Side chains at the interface of a minibinder and a Microcystis DUF2845 protein

The starting design is a 65-residue minibinder with four helices. It sits across several strands and adjoining loops of its target, a DUF2845 domain-containing protein from Microcystis. Nothing here rests on measurement: all structures and effects are predicted.

Target sequence: MRTLFLLFICLFWGKTTLAETLQTRNFIVKITRNCPEGKVVCNNVSYTGTSLRTAESIKLTGRTVYRLCSDRVTPCQFLGYEFINRNYRYFVRESGIIRVYKNGKLLLEETGSWQD

Starting binder sequence: SAEERLAILIAHASPRFQARIEPVIRGRFPGLSAAEILERLREVVEELFPNPADAERFRAALERV

Predicted structure:
């Protein structure tokens, strides 16, 4: 009984990252914010997407996306995350939808469930 | 569908693989269907990926999708 408690206590001291996992039909997407807890706008977000079909994966860096308030400056509503790699753009919406664009054209869209 | 398979293949390929296959995916205009692109990729894997480990890995992804 005492030994189990000691094993669980040491896990989170010193970590400032927040991780979320979205699972869709064809993908597992892990998103990690690499900003201090409480920072609203984060421009250092990690994306790791793995295809359940091919086992291939991609790692990207991106940012949080907000709808601006009526002043067009203040972040008002969190919309999700954006990741750009050359002609590819990945949007992971707060609602649990992933959209991938290639050259501005929708390549795929899948709805999934946040696992954490 | 071939369009869905192609999308799954390329959306989560590594950035290096995405760049290497881009000439085939951009394909000759506008007559290549997704199915034709997939077949062309299979035909030219060794030309796209001179490193045998990369070629084997990409071929495996093509077979799984």
């Amino acid at each position: 009984m005492r030994t189990l408690f000691l094993l669980f206590i040491c896990l989170f001291w010193g970590k400032t990252t927040l991780a979320e996992t979205l699972q869709t039909r064809n993908f597992i997407v892990k998103i990690t914010r690499n900003c201090p807890e409480g920072k609203v706008v984060c421009n250092n977000v990690s994306y790791t997407g793995t295809s359940l079909r091919t086992a291939e994966s991609i790692k990207l860096t991106g940012r949080t996306v907000y709808r601006l308030c009526s002043d067009r400056v203040t972040p008002c509503q969190f919309l999700g995350y954006e990741f750009i790699n050359r002609n590819y753009r990945y949007f992971v919406r707060e609602s649990g939808i992933i959209r991938v664009y290639k050259n501005g054209k929708l390549l795929l869209e899948e709805t999934g469930s946040w696992q954490d | 569908s071939a369009e869905e398979r192609l999308a799954i293949l390329i959306a989560h390929a590594s950035p290096r693989f995405q760049a290497r296959i881009e000439p085939v995916i951009r394909g000759r205009f506008p007559g290549l269907s997704a199915a034709e692109i997939l077949e062309r990729l299979r035909e030219v894997v060794e030309e796209l990926f001179p490193n045998p480990a990369d070629a084997e890995r990409f071929r495996a992804a093509l077979e799984r999708v």

On the binder's first helix, A7, I8, I10 and A11 lie against a largely hydrophobic surface that includes target F27, V100, L107 and L108. Binder H12, in the following loop, rests on the strands around target Y47. The second helix makes polar contacts with target N85, Y90 and K102, and the fourth runs past target T54 and E56. Each variant is made from the best design so far, called the template, and compared with it.

The first variant combines Q18->W and I25->E on the second helix. Binder Q18 hydrogen-bonds to target N85 and Y90 and leans on Y88, while I25 only grazes target K102. According to the prediction, this variant binds far worse than the template. No reliable bound arrangement emerges. Tryptophan probably cannot reproduce the glutamine's hydrogen bonds, though either swap could be responsible.

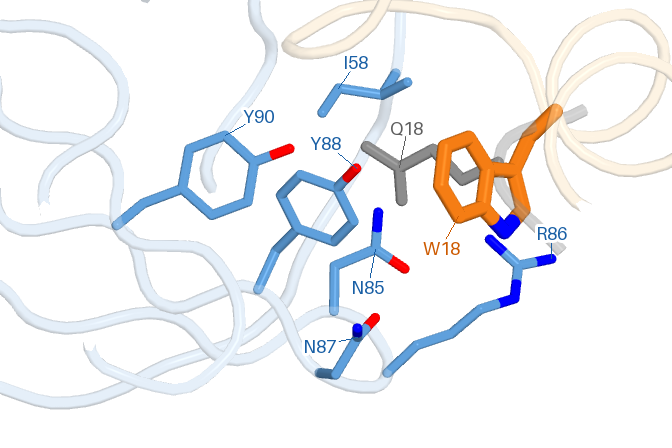
The Q18->W swap beside target N85, Y88 and Y90, with the old side chain gray, the new one orange and target residues blue. These views use one predicted model apiece and draw its polar contacts as dashes; the text counts only contacts that most of the models share.

Next come R5->Q and V44->H. Binder R5, on the first helix, brushes target R53, and V44, on the third, has no lasting target contact. After these swaps, the binder is predicted to bind more loosely. Neither new residue steadily touches the target, so the contacts do not explain the loss.

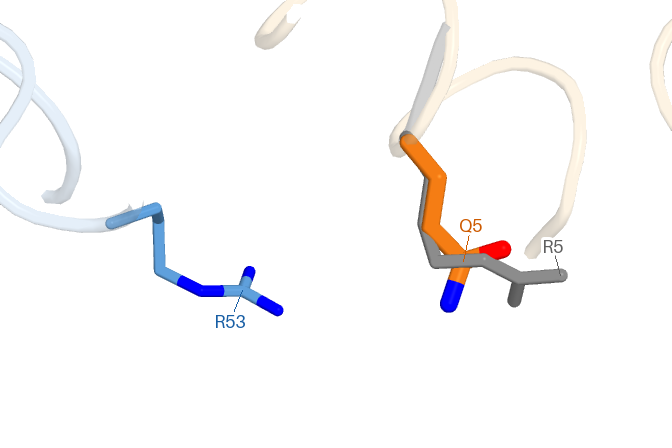
The R5->Q swap near target R53.

H12->V is paired with A61->N. Binder H12 nestles against target F27, Y47, G49 and I58 and hydrogen-bonds to Y47, while A61, on the fourth helix, touches target T54. Predicted binding falls far below the template's. The binder cannot be placed with confidence. Valine has neither a ring nor a polar side-chain atom, a plausible cause, although the asparagine may contribute.

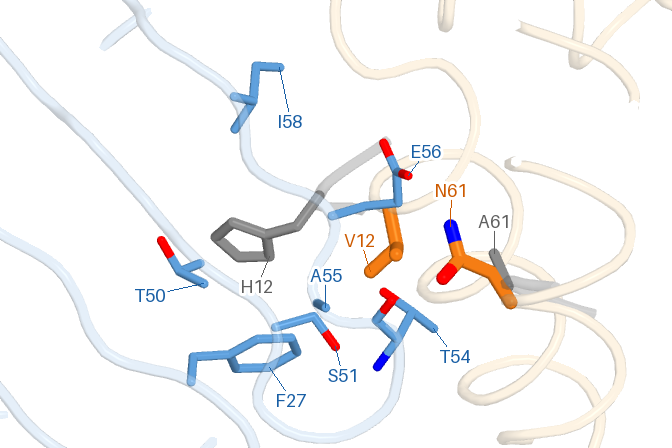
H12->V and A61->N, overlaid on the template's pose, with target F27, T54, E56 and I58.

Another variant combines I8->Y with H12->N. Binder I8 lies against target N26, F27 and R53, sharing F27 with the histidine. The computed result is much weaker binding. There is no dependable pose to inspect. Tyrosine may be too bulky, or asparagine too small to cover the histidine's patch.

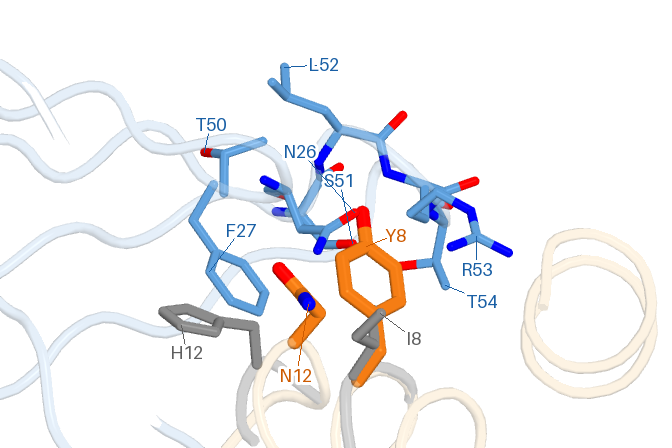
I8->Y and H12->N, overlaid on the template's pose, with target N26, F27 and R53.

I8->T changes the same isoleucine beside target F27, together with E39->R at a third-helix position that makes no regular target contact. The prediction has this variant binding far worse. It yields no convincing complex. Smaller, more polar threonine would probably cover the phenylalanine poorly, but the charge reversal could also matter.

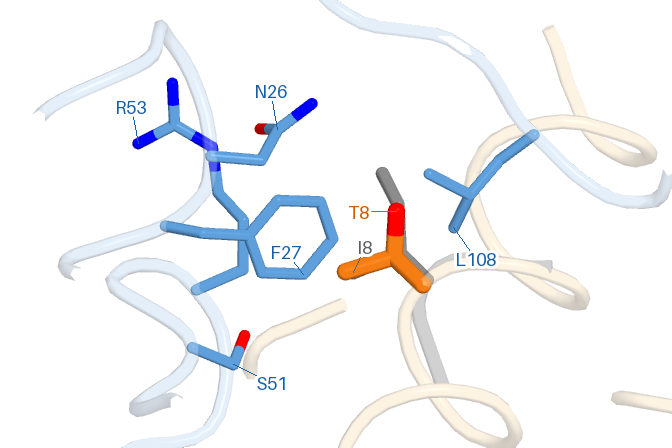
The I8->T swap among target N26, F27, R53 and L108.

On the fourth helix, R57->F comes with R64->I. Binder R57 lies along target E56 and forms a salt bridge with it, while R64 touches target T54 and hydrogen-bonds to its backbone. With both swaps, the binder is expected to bind much more loosely. Its placement becomes uncertain. Neither hydrophobic side chain can make those polar bonds, which suggests that at least one is important.

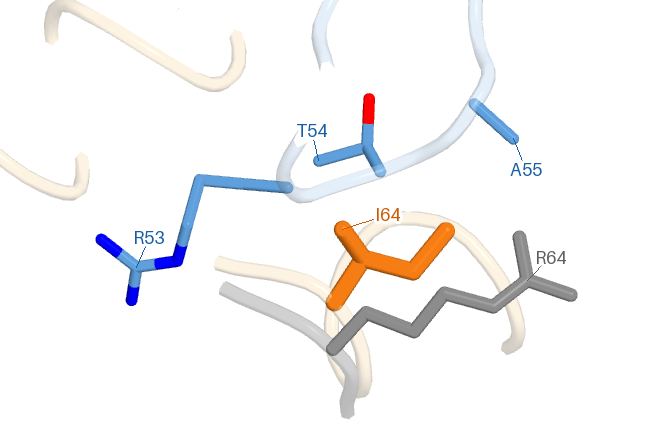
R64->I, overlaid on the template's pose, with target R53, T54 and A55.

E22->D shortens a second-helix side chain that forms a salt bridge with target K102. Predicted binding comes out above the template's. Binder D22 keeps the bridge, rests against target Y88 and hydrogen-bonds to N87 and Y88, although binder I10 loses its contact with K102. The shorter acid apparently holds its charge where the lysine and its polar neighbours can all reach it. This variant becomes the template.

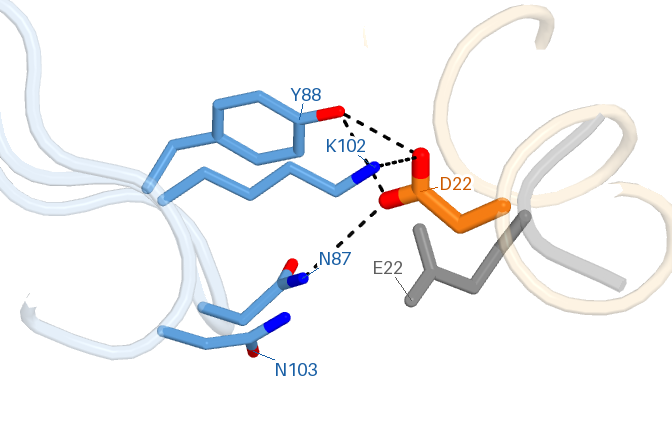
The E22->D swap with target N87, Y88 and K102.

P15->Y replaces the proline that starts the second helix and sits on target I58. Here the expected result is far weaker binding. The tyrosine lies against target R86 instead. Elsewhere, binder E4 gains a hydrogen bond to target N26, and binder F17 and V65 meet target E56 and T54, respectively. These gains seem not to make up for proline's compact fit on I58 or its restraint of the backbone.

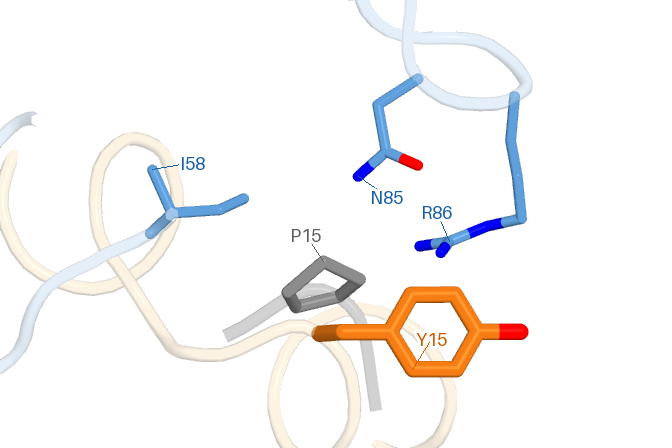
The P15->Y swap with target I58, N85 and R86.

D22->L puts a hydrophobic group of similar size in place of the aspartate that engages target N87, Y88 and K102. According to the prediction, binding is far worse. The binder adopts a different pose, with L22 just skimming target G38. Leucine offers neither charge nor side-chain hydrogen bonds, which probably helped fix the earlier orientation.

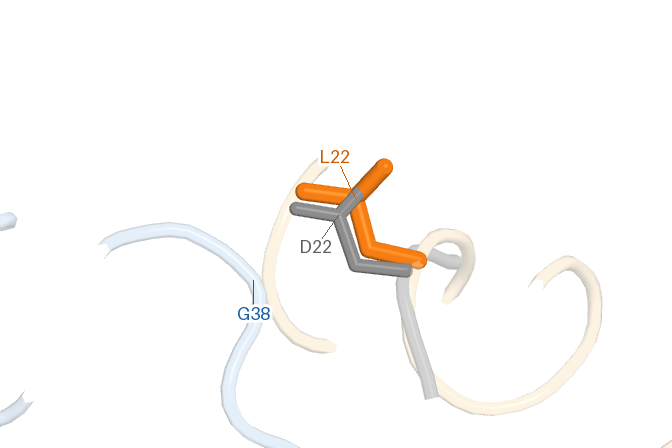
D22->L near target G38, with the template laid onto the variant's pose.

Q18->V alters only the glutamine that touches target Y88 and bonds to N85 and Y90. After this swap, the binder is predicted to hold on much more loosely. No trustworthy pose is found. Together with the tryptophan variant, this suggests that the site needs glutamine's reach and polar tip.

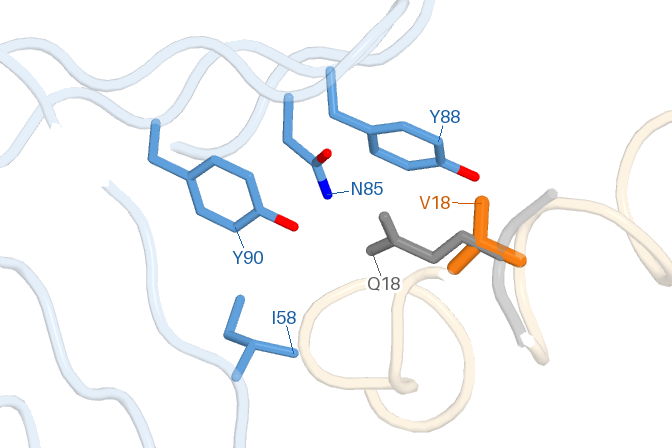
The Q18->V swap with target I58, N85, Y88 and Y90.

A13->I is combined with R26->W. Binder A13, in the loop, lightly brushes target E56, S57 and I58, and R26, on the second helix, has no persistent target contact. The calculation places binding above the template's. Binder I13 now rests on target E56 and W26 on target K102. Binder S14 gains a backbone-to-backbone hydrogen bond with target S57, while binder A11 loses touch with target L108. Glutamate and lysine have nonpolar stems that the new side chains may cover, but the credit cannot be divided. Both swaps join D22 in the template.

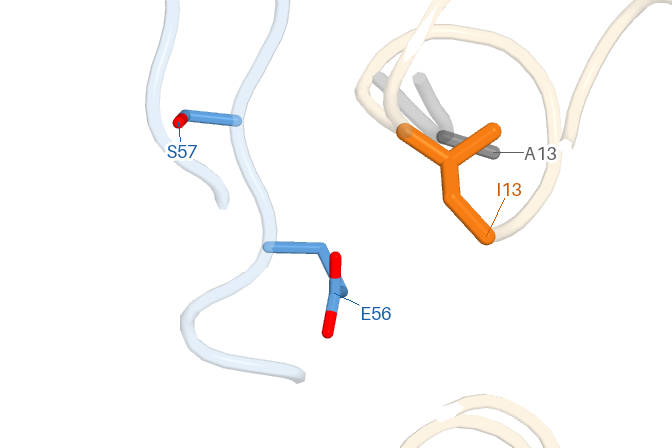
The A13->I swap beside target E56 and S57.

P23->D changes a second-helix proline with no stable target contact. The upshot is about the same predicted binding. The aspartate only grazes target R86, probably too lightly for the opposite charges to help. Binder I10 trades target Y88 for L107, and binder A11 regains target L108. The swap is not carried forward.

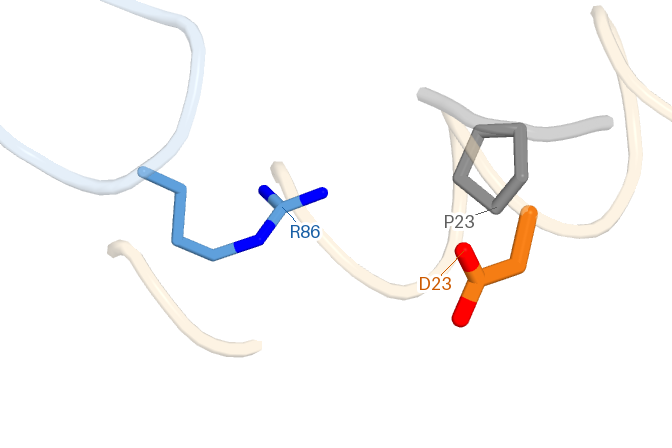
The P23->D swap near target R86.

A61->L enlarges the alanine that faces target T54. By prediction, this variant binds far worse than the template. The leucine lies against target E56, and binder R57 loses its packing there. The larger side chain seems to crowd the arginine, one helical turn away.

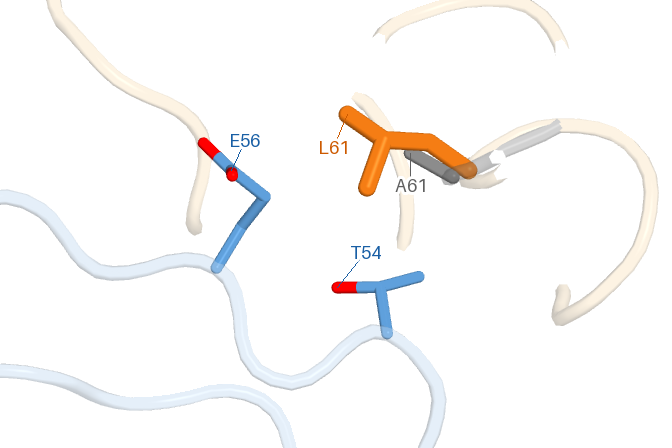
The A61->L swap with target T54 and E56.

I8->Y and H12->N now recur on the current template, where both original residues still touch target F27 and the histidine bonds to target Y47. After the pair, the binder is expected to bind far more loosely. Again no reliable pose emerges, so the contacts gained elsewhere apparently cannot compensate for disturbing this patch.

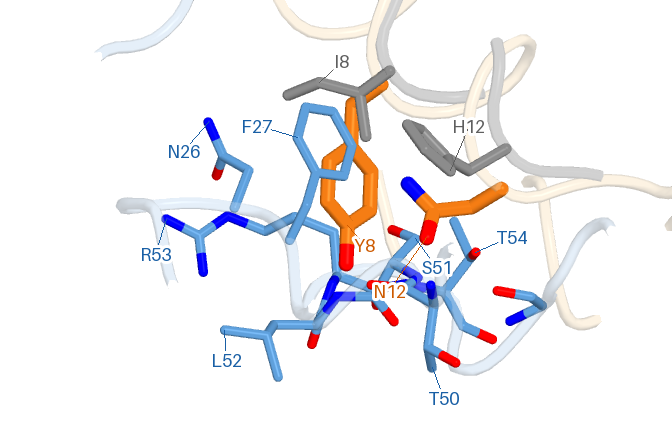
I8->Y and H12->N, overlaid on the current template's pose, with target N26, F27, R53 and E56.

F58->L accompanies A61->L on the fourth helix. Binder F58 has no sustained target contact, while A61 meets target T54. Computed binding lands far below the template's. Binder L58 makes no steady contact either, and L61 touches target T54 and E56. Binder I13 and R57 lose their packing against E56, as does binder V65 against T54. Since A61->L alone is predicted to be very costly, it may account for the result.

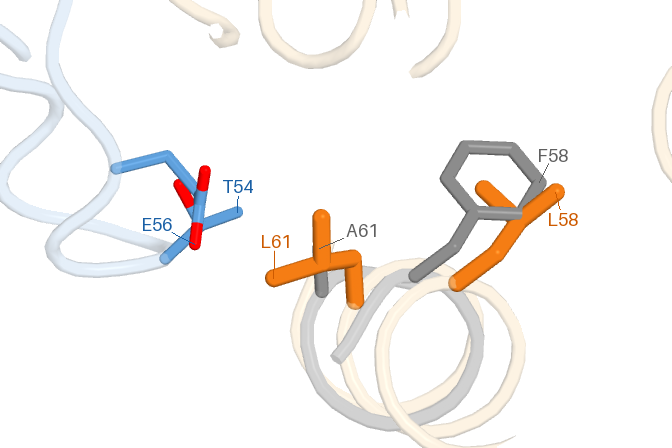
The F58->L and A61->L swaps with target T54 and E56.

I8->L exchanges the isoleucine against target N26, F27 and R53 for its isomer. The modelled outcome is much weaker binding. Leucine keeps N26 and F27 but loses R53, while binder A11 regains target L108. The site seems to select for isoleucine's shape as well as its hydrophobicity, consistent with the tyrosine and threonine variants.

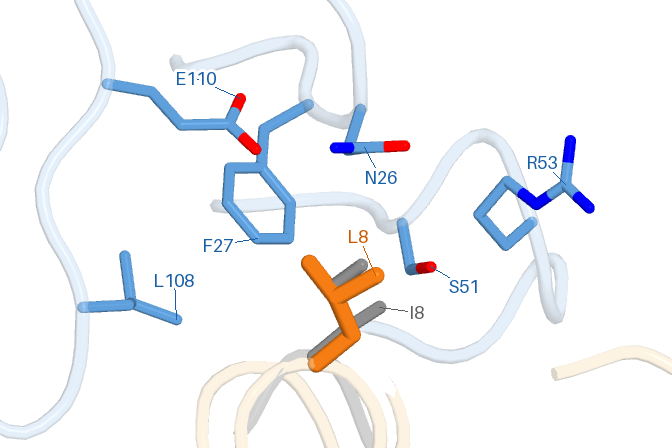
The I8->L swap among target N26, F27, R53 and L108.

D22->Q substitutes a neutral amide for the acid that bonds to target Y88 and K102. According to the prediction, the variant binds far worse. The pose changes, leaving Q22 in faint contact with target L18 and G38. Both acids support the original pose and neither leucine nor glutamine does, so negative charge is probably what counts.

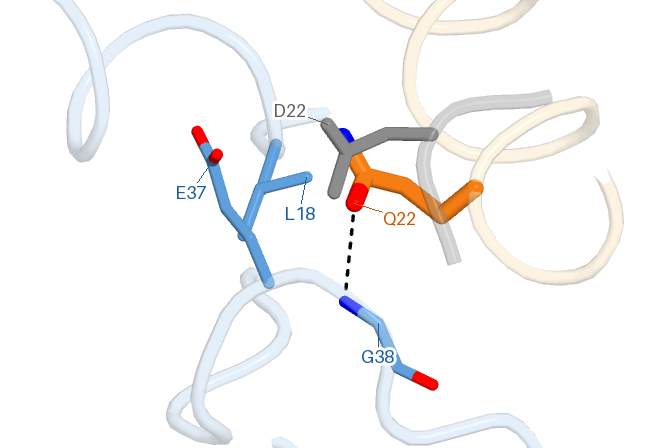
D22->Q near target L18, E37 and G38, with the template laid onto the variant's pose.

A11->V comes with A19->D. Binder A11 touches target V100 and hydrogen-bonds through its backbone to Y90, while A19, on the second helix, touches target R86. After these swaps, the binder is predicted to bind much as before. Valine keeps the alanine's contacts and adds packing against Y90, and aspartate adds a salt bridge with R86, but binder A7 loses target L107. Gains and losses may cancel, and the template stays unchanged.

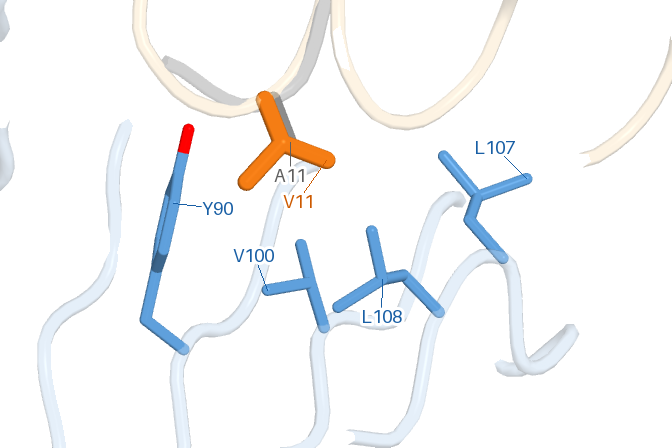
The A11->V swap with target Y90, V100, L107 and L108.

A19->D is also paired with A61->L, changing the alanines against target R86 and T54. Predicted binding is below the template's. Binder D19 again bridges to R86, while L61 touches target T54 and E56, and binder R57 again loses its packing on E56. The drop is smaller than with A61->L alone, so the salt bridge may repay part of the cost.

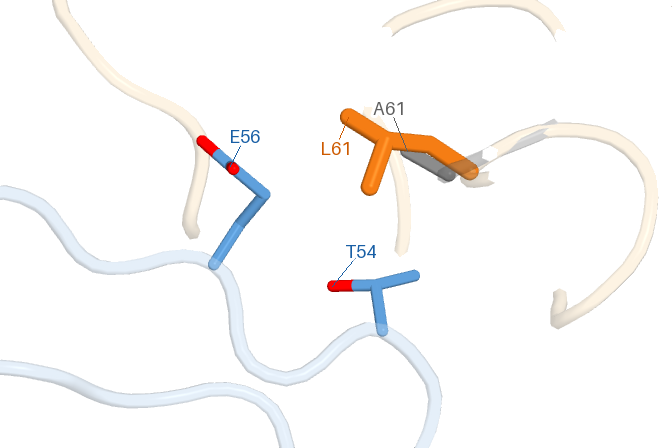
The A61->L swap in this pair, beside target T54 and E56.

The best design overall carries E22->D, A13->I and R26->W. It is predicted to bind far better than the start, and its interface is modelled with confidence.

Final binder sequence: SAEERLAILIAHISPRFQARIDPVIWGRFPGLSAAEILERLREVVEELFPNPADAERFRAALERV

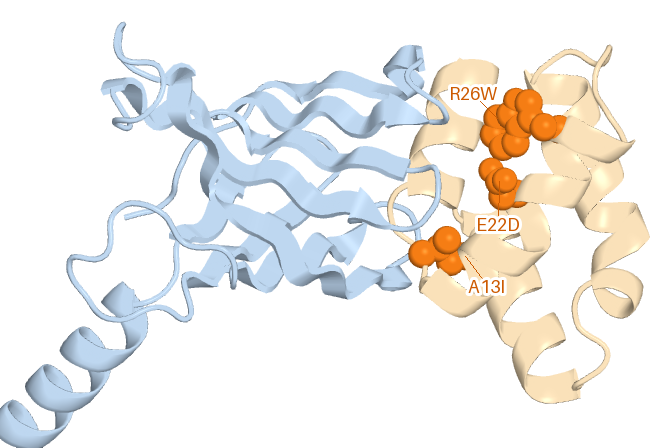
The whole final complex, with the target pale blue, the binder pale orange and the side chains that differ from the start as orange spheres.

For this target, the predictions favor a closely fitted centre: isoleucine at binder position 8 against target F27, proline at 15 on target I58, and glutamine at 18 bonding to target N85 and Y90. Position 22 needs an acid facing target K102, preferably aspartate, which also reaches Y88. Histidine at 12 against target Y47, and arginines at 57 and 64 against target E56 and T54, look worth keeping, though that evidence comes only from paired swaps. At the edges, isoleucine at 13 and tryptophan at 26 are favored together, covering target E56 and K102.

Position 61 is best kept small, leaving room for binder R57. The predictions argue against replacing the polar anchors with hydrophobic groups, neutralizing position 22 or reshaping position 8, and they suggest that a new contact is of little use if it displaces a well-fitted one.